Side-chain swaps in a minibinder for a DUF2007 protein

The target was a DUF2007 domain-containing protein from Marinifilaceae.

Target sequence: MTDGTELTCVFVGSLVDVKYYKERLDELAISSLLKDDFSSGTIVGIGGVPNSVELLVAEEDAEKARACIDELQKG

Starting binder sequence: SLSEAEVERTIRRYRAGFEQFAADLRRHFPDRRDQIDLAVDVGIDIAEIMIRAGVPPSRRGVLRYIELVYDALAN

Co-folded model of the target and the binder:
Amino acid sequence: MTDGTELTCVFVGSLVDVKYYKERLDELAISSLLKDDFSSGTIVGIGGVPNSVELLVAEEDAEKARACIDELQKG
Amino acid sequence: SLSEAEVERTIRRYRAGFEQFAADLRRHFPDRRDQIDLAVDVGIDIAEIMIRAGVPPSRRGVLRYIELVYDALAN
């Protein structure tokens, strides 16, 4: 048996934007994970790859999470 | 050890990265511009000190600092 929830990415962007959307999803009781795929500690990624932070949710929540994010981007 | 030219290039890259985060923060917290600018200036100054000492801040360290700034602005 597996007890792992399959995660999917619903937004990729700056840490600031990911934090904002994560808090909005928290208000909807949608659990989310902030993931920084740039694992190196080098300075190259700071100035050149500011939009590589991922926001992940459970697959079952993905449609609702994406709808929430899409609405926030409209306004 | 880094040459003076390499130190200056490194400082410029970190400053550019912090300024991108500042722009992002101002977008989400338009009423907190003075706090954002101060926190970003402090981050840049600390980064410069570390770079000149030969131990540039890691990507993780920078992202953690920006996350702490975000959390302070949100509350």

All structures and binding effects described here were computed, and none was measured.

The first candidate carried Q20V+L25I in the binder's first helix, where Gln20 had no lasting contact with the target and Leu25 rested against target Val16. Predicted binding was much weaker than for the starting design, and no reliable bound arrangement emerged. Valine and isoleucine branch close to the backbone and may have destabilized the helix.

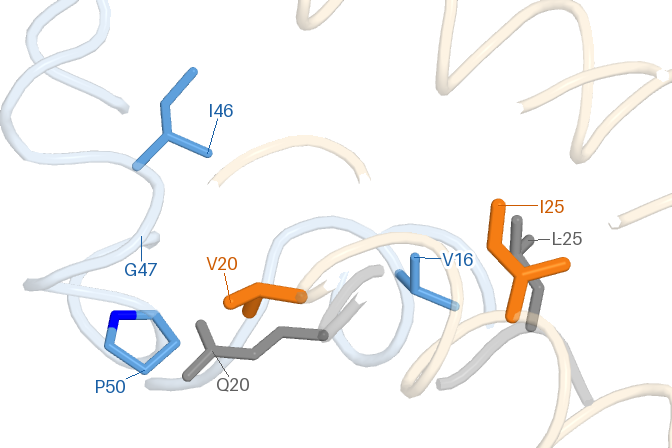
Q20V+L25I near target Val16, Ile46, Gly47 and Pro50, with old side chains gray, new ones orange and target residues blue. In every panel, a dashed line is a polar contact in that particular model; the description keeps to bonds found in a majority of the models.

L63V+Y70K altered the binder's third helix. Leu63 touched target Leu15, while Tyr70 lay across target Val16, Lys19 and Glu23 and hydrogen-bonded to that glutamate. The pair was computed to be highly unfavorable, and the binder could not be placed with confidence. Lost nonpolar surface, or a new positive charge beside target Lys19, could have been responsible.

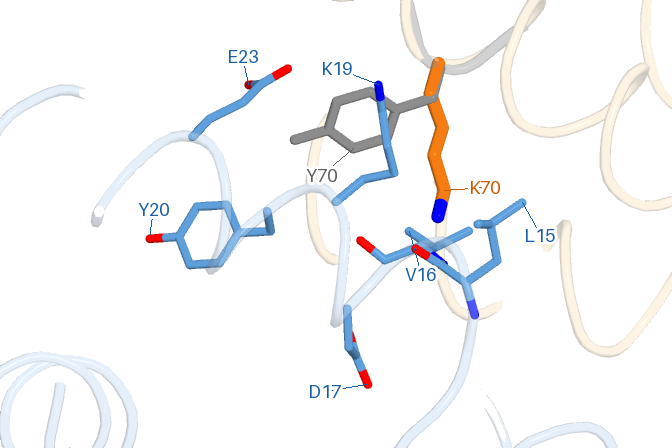
Y70K, overlaid on the earlier design's pose, near target Val16, Lys19, Tyr20 and Glu23.

L63F+L68R changed the same leucine beside target Leu15, along with binder Leu68, a third-helix residue with no steady target partner. This candidate was predicted to be advantageous and became the best design so far. Phe63 kept the contact with target Leu15 and reached target Asp36 and Val53, while binder Glu67 traded its salt bridge with target Lys19 for contact with Leu15. Arg68 found no partner. The larger ring probably filled the space better, although the swaps were not tested separately.

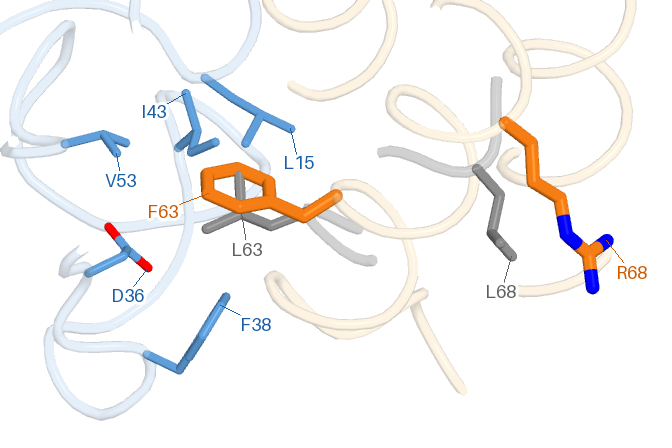
L63F+L68R with target Leu15, Asp36, Phe38, Ile43 and Val53.

On that background came R59Y+I66Q, also in the third helix. Binder Arg59 formed a salt bridge with target Asp36 and touched target Phe38, and binder Ile66 touched target Leu15. Predicted binding was stronger, and both swaps were kept. Tyr59 hydrogen-bonded to Asp36 and settled among target Phe38, Ser39, Ile43, Ile46, Val49 and Pro50, its backbone bonding to that of Ile43. Gln66 only grazed the target. Binder Arg13 and Tyr14 gained hydrogen bonds to the backbone of target Gly45, while binder Asp24 lost its bond to target Ser14 and Phe63 left target Val53. Tyrosine plausibly suited this site because its ring could support the largely nonpolar target loop while its hydroxyl satisfied the aspartate.

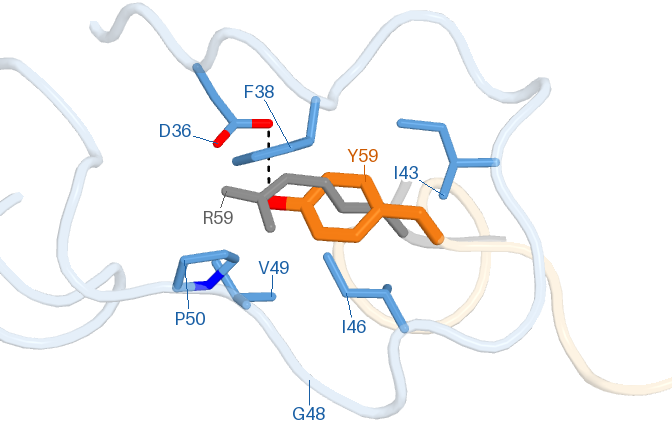
R59Y among target Asp36, Phe38, Ile43, Ile46, Val49 and Pro50.

The next candidate was F21M+A74P. Binder Phe21, in the first helix, leaned on target Val16, and Ala74, at the end of the third, brushed target Glu23. The swaps were expected to hurt greatly, and no trustworthy complex was obtained. A flexible methionine may have supported the interface less well than a rigid ring, or proline may have distorted the helix end.

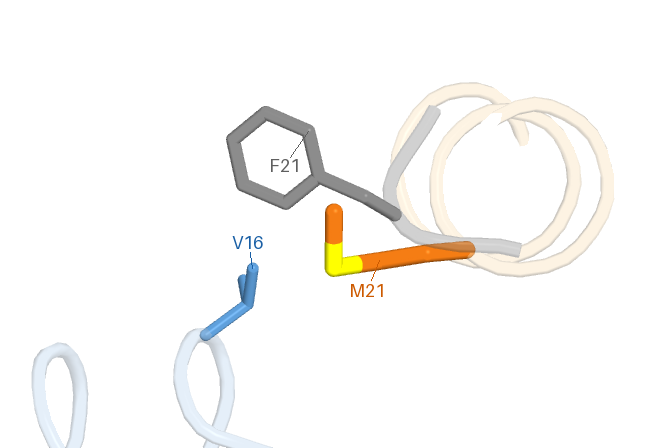
F21M, overlaid on the earlier design's pose, beside target Val16.

R13Q+D71E replaced two charged binder residues. Arg13, in the first helix, bonded to the backbone of target Gly45 and touched target Ile46, while Asp71, in the third, paired with target Lys19 close to target Glu23. The combination was predicted to be very damaging. Glu71 preserved the salt bridge and Gln13 still touched Ile46, but the hydrogen bonds from binder positions 13, 14 and 59 to the target loop's backbone disappeared. This suggested that the long arginine helped hold the loop in place for its neighbors.

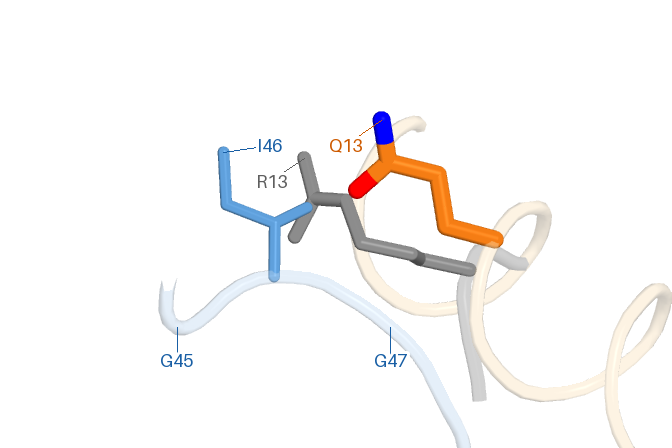
R13Q beside target Gly45, Ile46 and Gly47.

H28Y was a single swap in the binder's first helix, where His28 touched target Val16 and Tyr20 and hydrogen-bonded to target Asp17. It was computed to be favorable and was carried forward. Tyr28 retained these interactions and also pressed against Asp17, although binder Phe63 lost a contact with target Leu34. The larger ring apparently covered more of the target helix without giving up a hydrogen-bond donor.

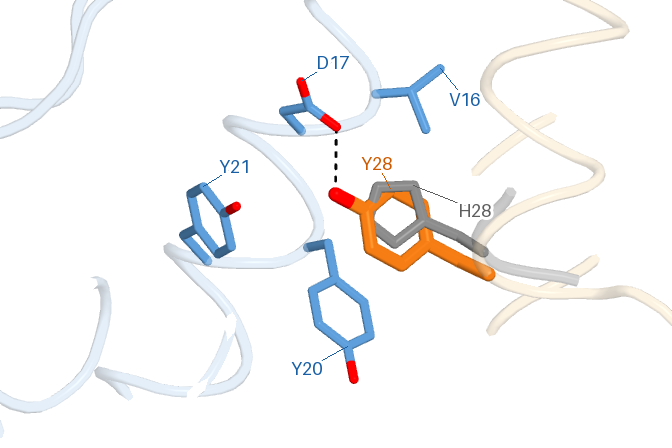
H28Y with target Val16, Asp17, Tyr20 and Tyr21.

E4R reversed a charge early in the binder's first helix, where Glu4 had no steady target contact. The swap was predicted to be tolerated, with essentially no change, and was not kept. Arg4 also lay outside the interface, which probably explained the indifference.

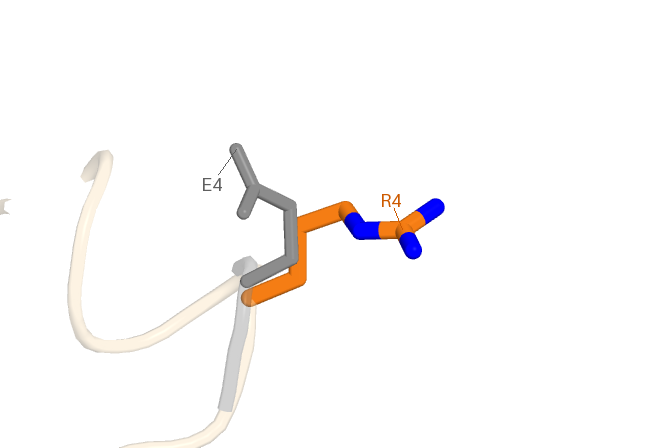
E4R, with no target residue near enough to draw.

R33S+P56L changed binder Arg33, a second-helix residue without a target partner, and Pro56, a loop residue that lightly touched target Val44. Predicted binding was weaker. Neither new residue engaged the target, and binder Arg13 and Tyr14 lost their bonds to target Gly45. The rigid proline may have shaped the binder's loop in a way that steadied the facing target loop.

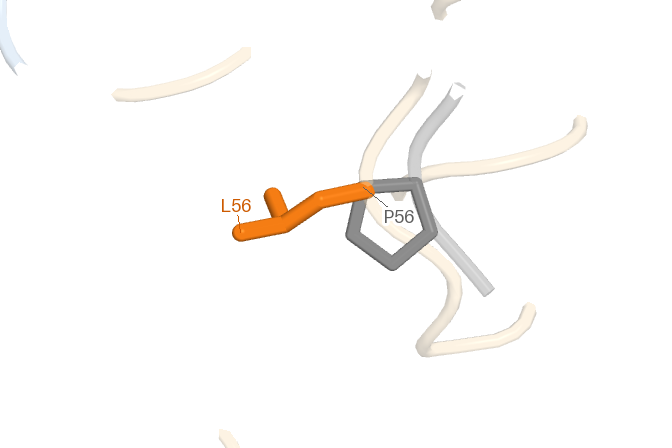
P56L, with no target residue within drawing range.

L25V+S58I+F63P+E67Q spanned much of the binder. Leu25 touched target Val16, and loop residue Ser58 skimmed target Ile43 and Val44. In the third helix, Phe63 met target Leu15, Asp36 and Val49, and Glu67 touched target Leu15 and paired with target Lys19. The set was computed to be strongly unfavorable and gave no dependable complex. Proline within a helix was a likely culprit, though the removal of the ring or the charge could also have mattered.

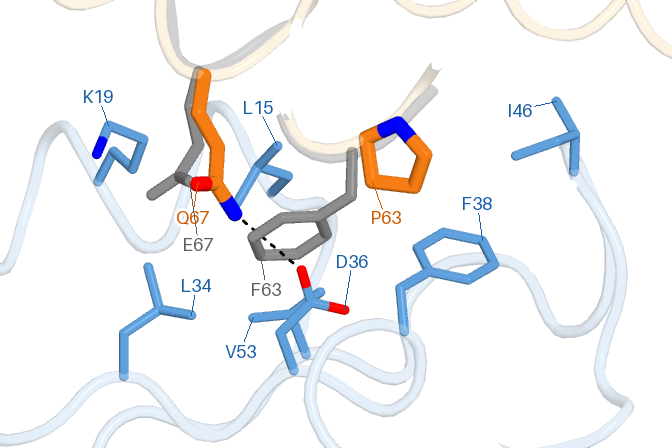
F63P+E67Q near target Leu15, Lys19, Leu34, Asp36 and Phe38.

Y28H+F63E replaced binder Tyr28, which covered target Val16, Asp17 and Tyr20, and binder Phe63, which met target Leu15, Asp36 and Val49. This candidate was expected to hurt binding severely. His28 still bonded to Asp17, but Glu63 lost the ring's packing and set a negative charge near Asp36, and binder Glu67 lost its salt bridge to target Lys19. Repulsion probably compounded the cost of returning to histidine.

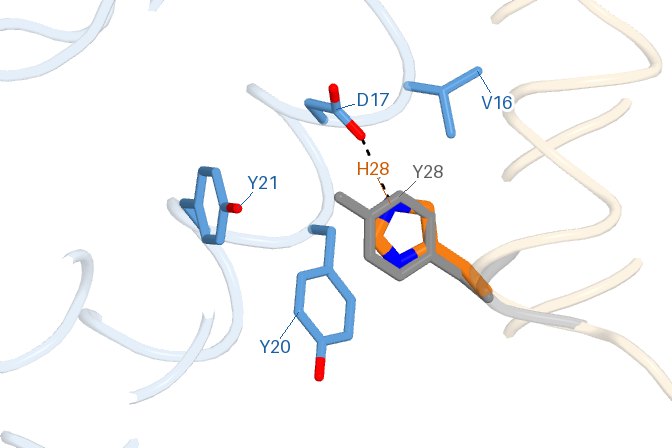
Y28H with target Val16, Asp17, Tyr20 and Tyr21.

In R33D+Y59R+F63E+Y70L, only binder Arg33 lacked a target partner. Tyr59 sat against target Asp36 and the Ile43 loop, Phe63 against target Leu15, Asp36 and Val49, and Tyr70 along the target helix, bonding to its Glu23 and the backbone of its Tyr20. Predicted binding was far weaker, and the binder's position was uncertain. Removing three aromatic rings likely stripped away too much packing.

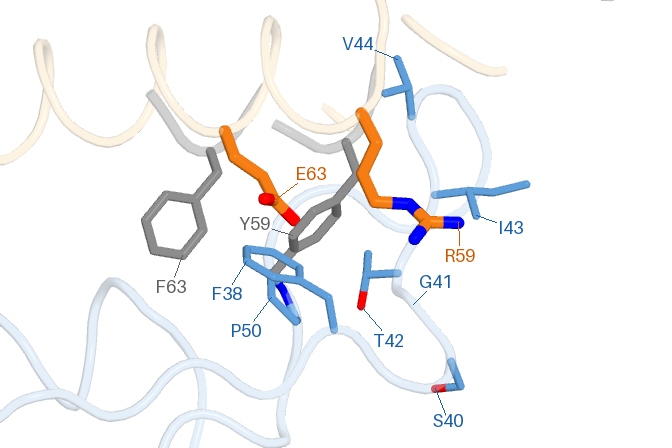
Y59R+F63E near target Phe38, Ile43, Val44 and Pro50.

Y28H+Y59R restored two starting residues in place of the binder tyrosines that bonded to target Asp17 and Asp36. It was predicted to be highly damaging. His28 kept most contacts, whereas Arg59 touched only target Phe38 and Ile43 and made no salt bridge to Asp36. The greater loss at position 59 suggested that arginine could not match the tyrosine's fit against the loop.

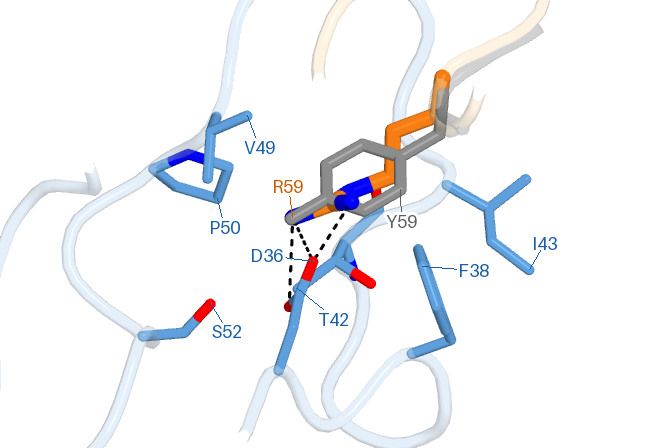
Y59R among target Asp36, Phe38, Ile43, Val49 and Pro50.

A74S added a hydroxyl to binder Ala74, which only just reached target Glu23. Predicted binding was about the same, and alanine stayed. Ser74 did hydrogen-bond to Glu23, but at the edge of an interface such a bond may simply replace one with water.

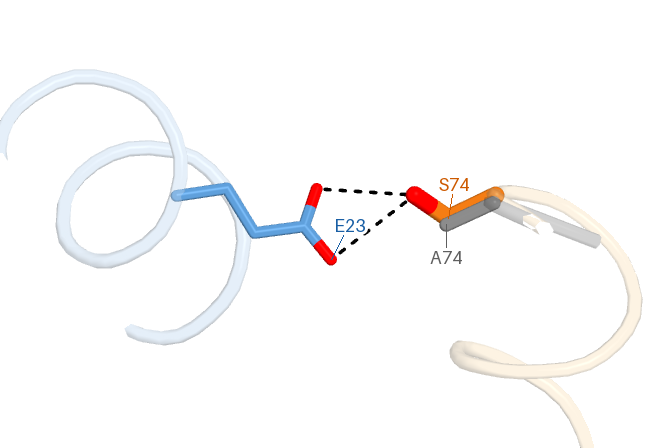
A74S beside target Glu23.

Y28R+Y59R+R60D+Y70L exchanged the binder tyrosines facing target Asp17, Asp36 and Glu23, together with third-helix Arg60, which bonded to the backbone of target Ser39. The candidate was computed to be very unfavorable. No credible bound structure remained to inspect, but losing the rings against both the target helix and the loop offered a likely explanation.

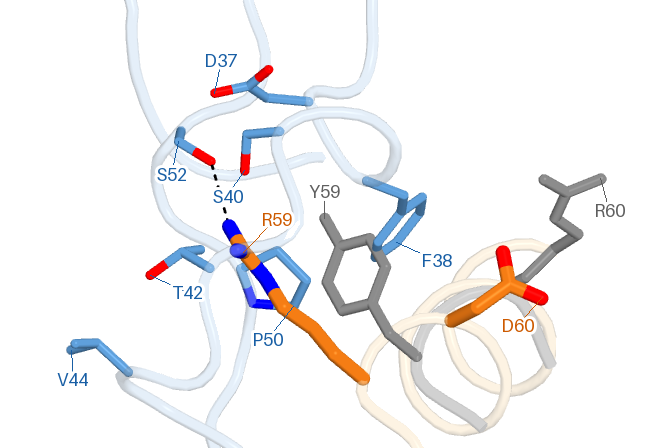
Y59R+R60D near target Asp37, Phe38, Ser40 and Pro50.

In L2M+R33S+Q35L+R60A, binder Leu2 near the chain's start and Arg33 and Gln35 in the second helix had no steady target contacts, while Arg60 had its bond to target Ser39. The swaps were expected to help, and all four entered the best design so far. None of the new residues engaged the target, though binder Pro56 now rested against target Val44. The contacts did little to explain the gain. They did suggest that the Ser39 bond was dispensable, and that P56L was the likelier problem in the earlier R33S+P56L.

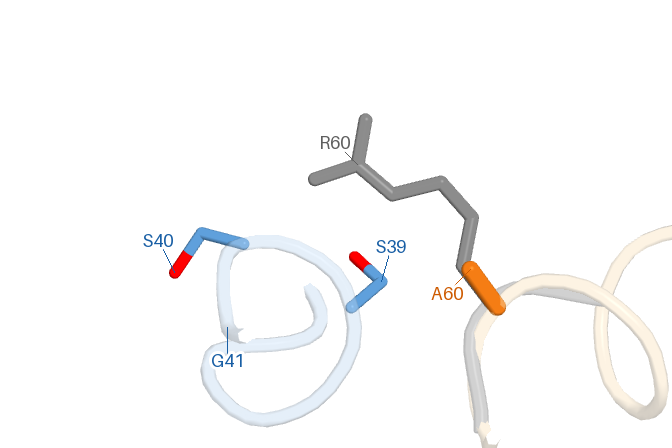
R60A beside target Ser39, Ser40 and Gly41.

Y59R+F63E+Q66F+Y70F reworked the binder's third helix. Tyr59 and Phe63 both met target Asp36 and nearby nonpolar residues, Gln66 grazed target Leu15 and Val49, and Tyr70 bonded to target Tyr20 and Glu23. Predicted binding was much weaker. Arg59 formed a salt bridge with Asp36 but lost the Ile43 loop, and Glu63 touched Leu15 while bringing a like charge near Asp36. Phe66 found no steady partner, and Phe70 kept its packing without the hydrogen bonds. Lost loop contacts, repulsion and the missing hydroxyl probably outweighed the salt bridge.

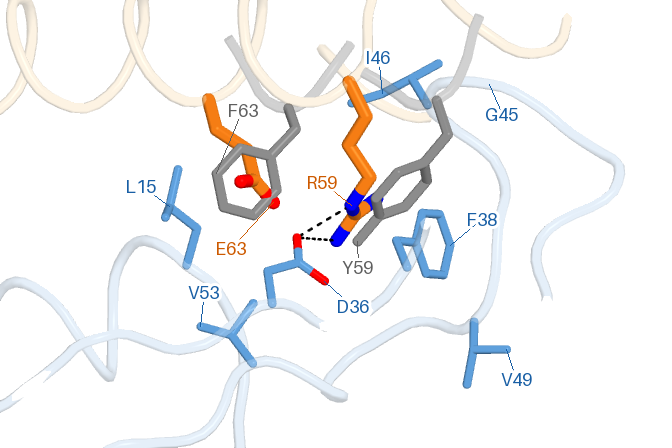
Y59R+F63E with target Leu15, Asp36, Phe38, Ile46 and Val49.

R13K+D24F lay in the binder's first helix, where Arg13 engaged target Gly45 and Ile46 and Asp24 touched target Val16. The pair was predicted to be severely damaging, leaving no well-defined complex. Lysine may have lacked arginine's reach and bonding geometry, or phenylalanine may have crowded the target helix.

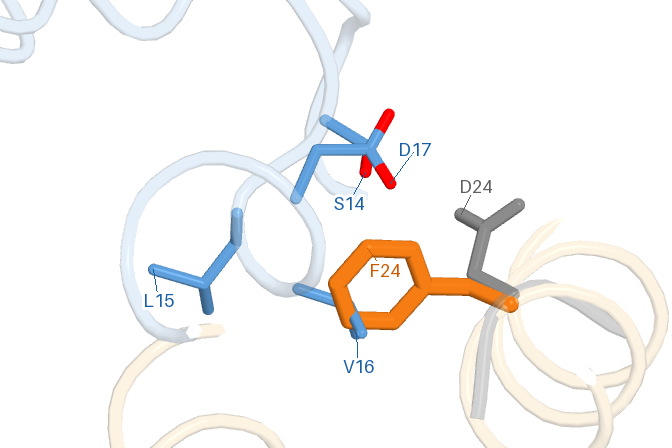
D24F, overlaid on the earlier design's pose, near target Ser14, Leu15, Val16 and Asp17.

The best design overall carried L2M+H28Y+R33S+Q35L+R59Y+R60A+L63F+I66Q+L68R. Its predicted binding was far stronger than that of the starting design, and its interface was modelled with confidence.

Final binder sequence: SMSEAEVERTIRRYRAGFEQFAADLRRYFPDRSDLIDLAVDVGIDIAEIMIRAGVPPSYAGVFRYQERVYDALAN

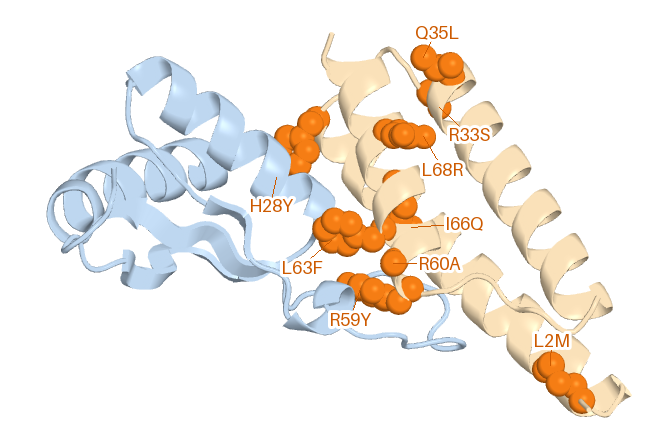
The final complex, with the target pale blue, the binder pale orange and side chains that differ from the start shown as orange spheres.

The predictions favored a binder that held both the target helix from Leu15 to Glu23 and the target loop from Ile43 to Pro50. Against the helix, they favored tyrosines at binder positions 28 and 70, combining ring packing with hydrogen bonds to target Asp17 and Glu23. Binder Phe21, Asp24 and Leu25 surrounded target Val16, binder Arg27 paired with target Asp17, and binder Glu67 and Asp71 paired with target Lys19. Against the loop, they favored tyrosine at position 59, with binder Arg13 and Tyr14 bonding to the backbone of target Gly45 and Pro56 resting on target Val44. Phenylalanine at binder position 63 bridged the two regions.

Most swaps came in groups, so individual preferences remained inferences. The predictions argued against an acid at binder position 63 near target Asp36, arginine in place of Tyr59, replacement of Arg13, and new prolines or beta-branched residues in the contacting helices. They were indifferent to an extra hydrogen bond at the rim, and favored aromatic side chains that covered nonpolar target surface, with a hydroxyl where a target acid could accept it.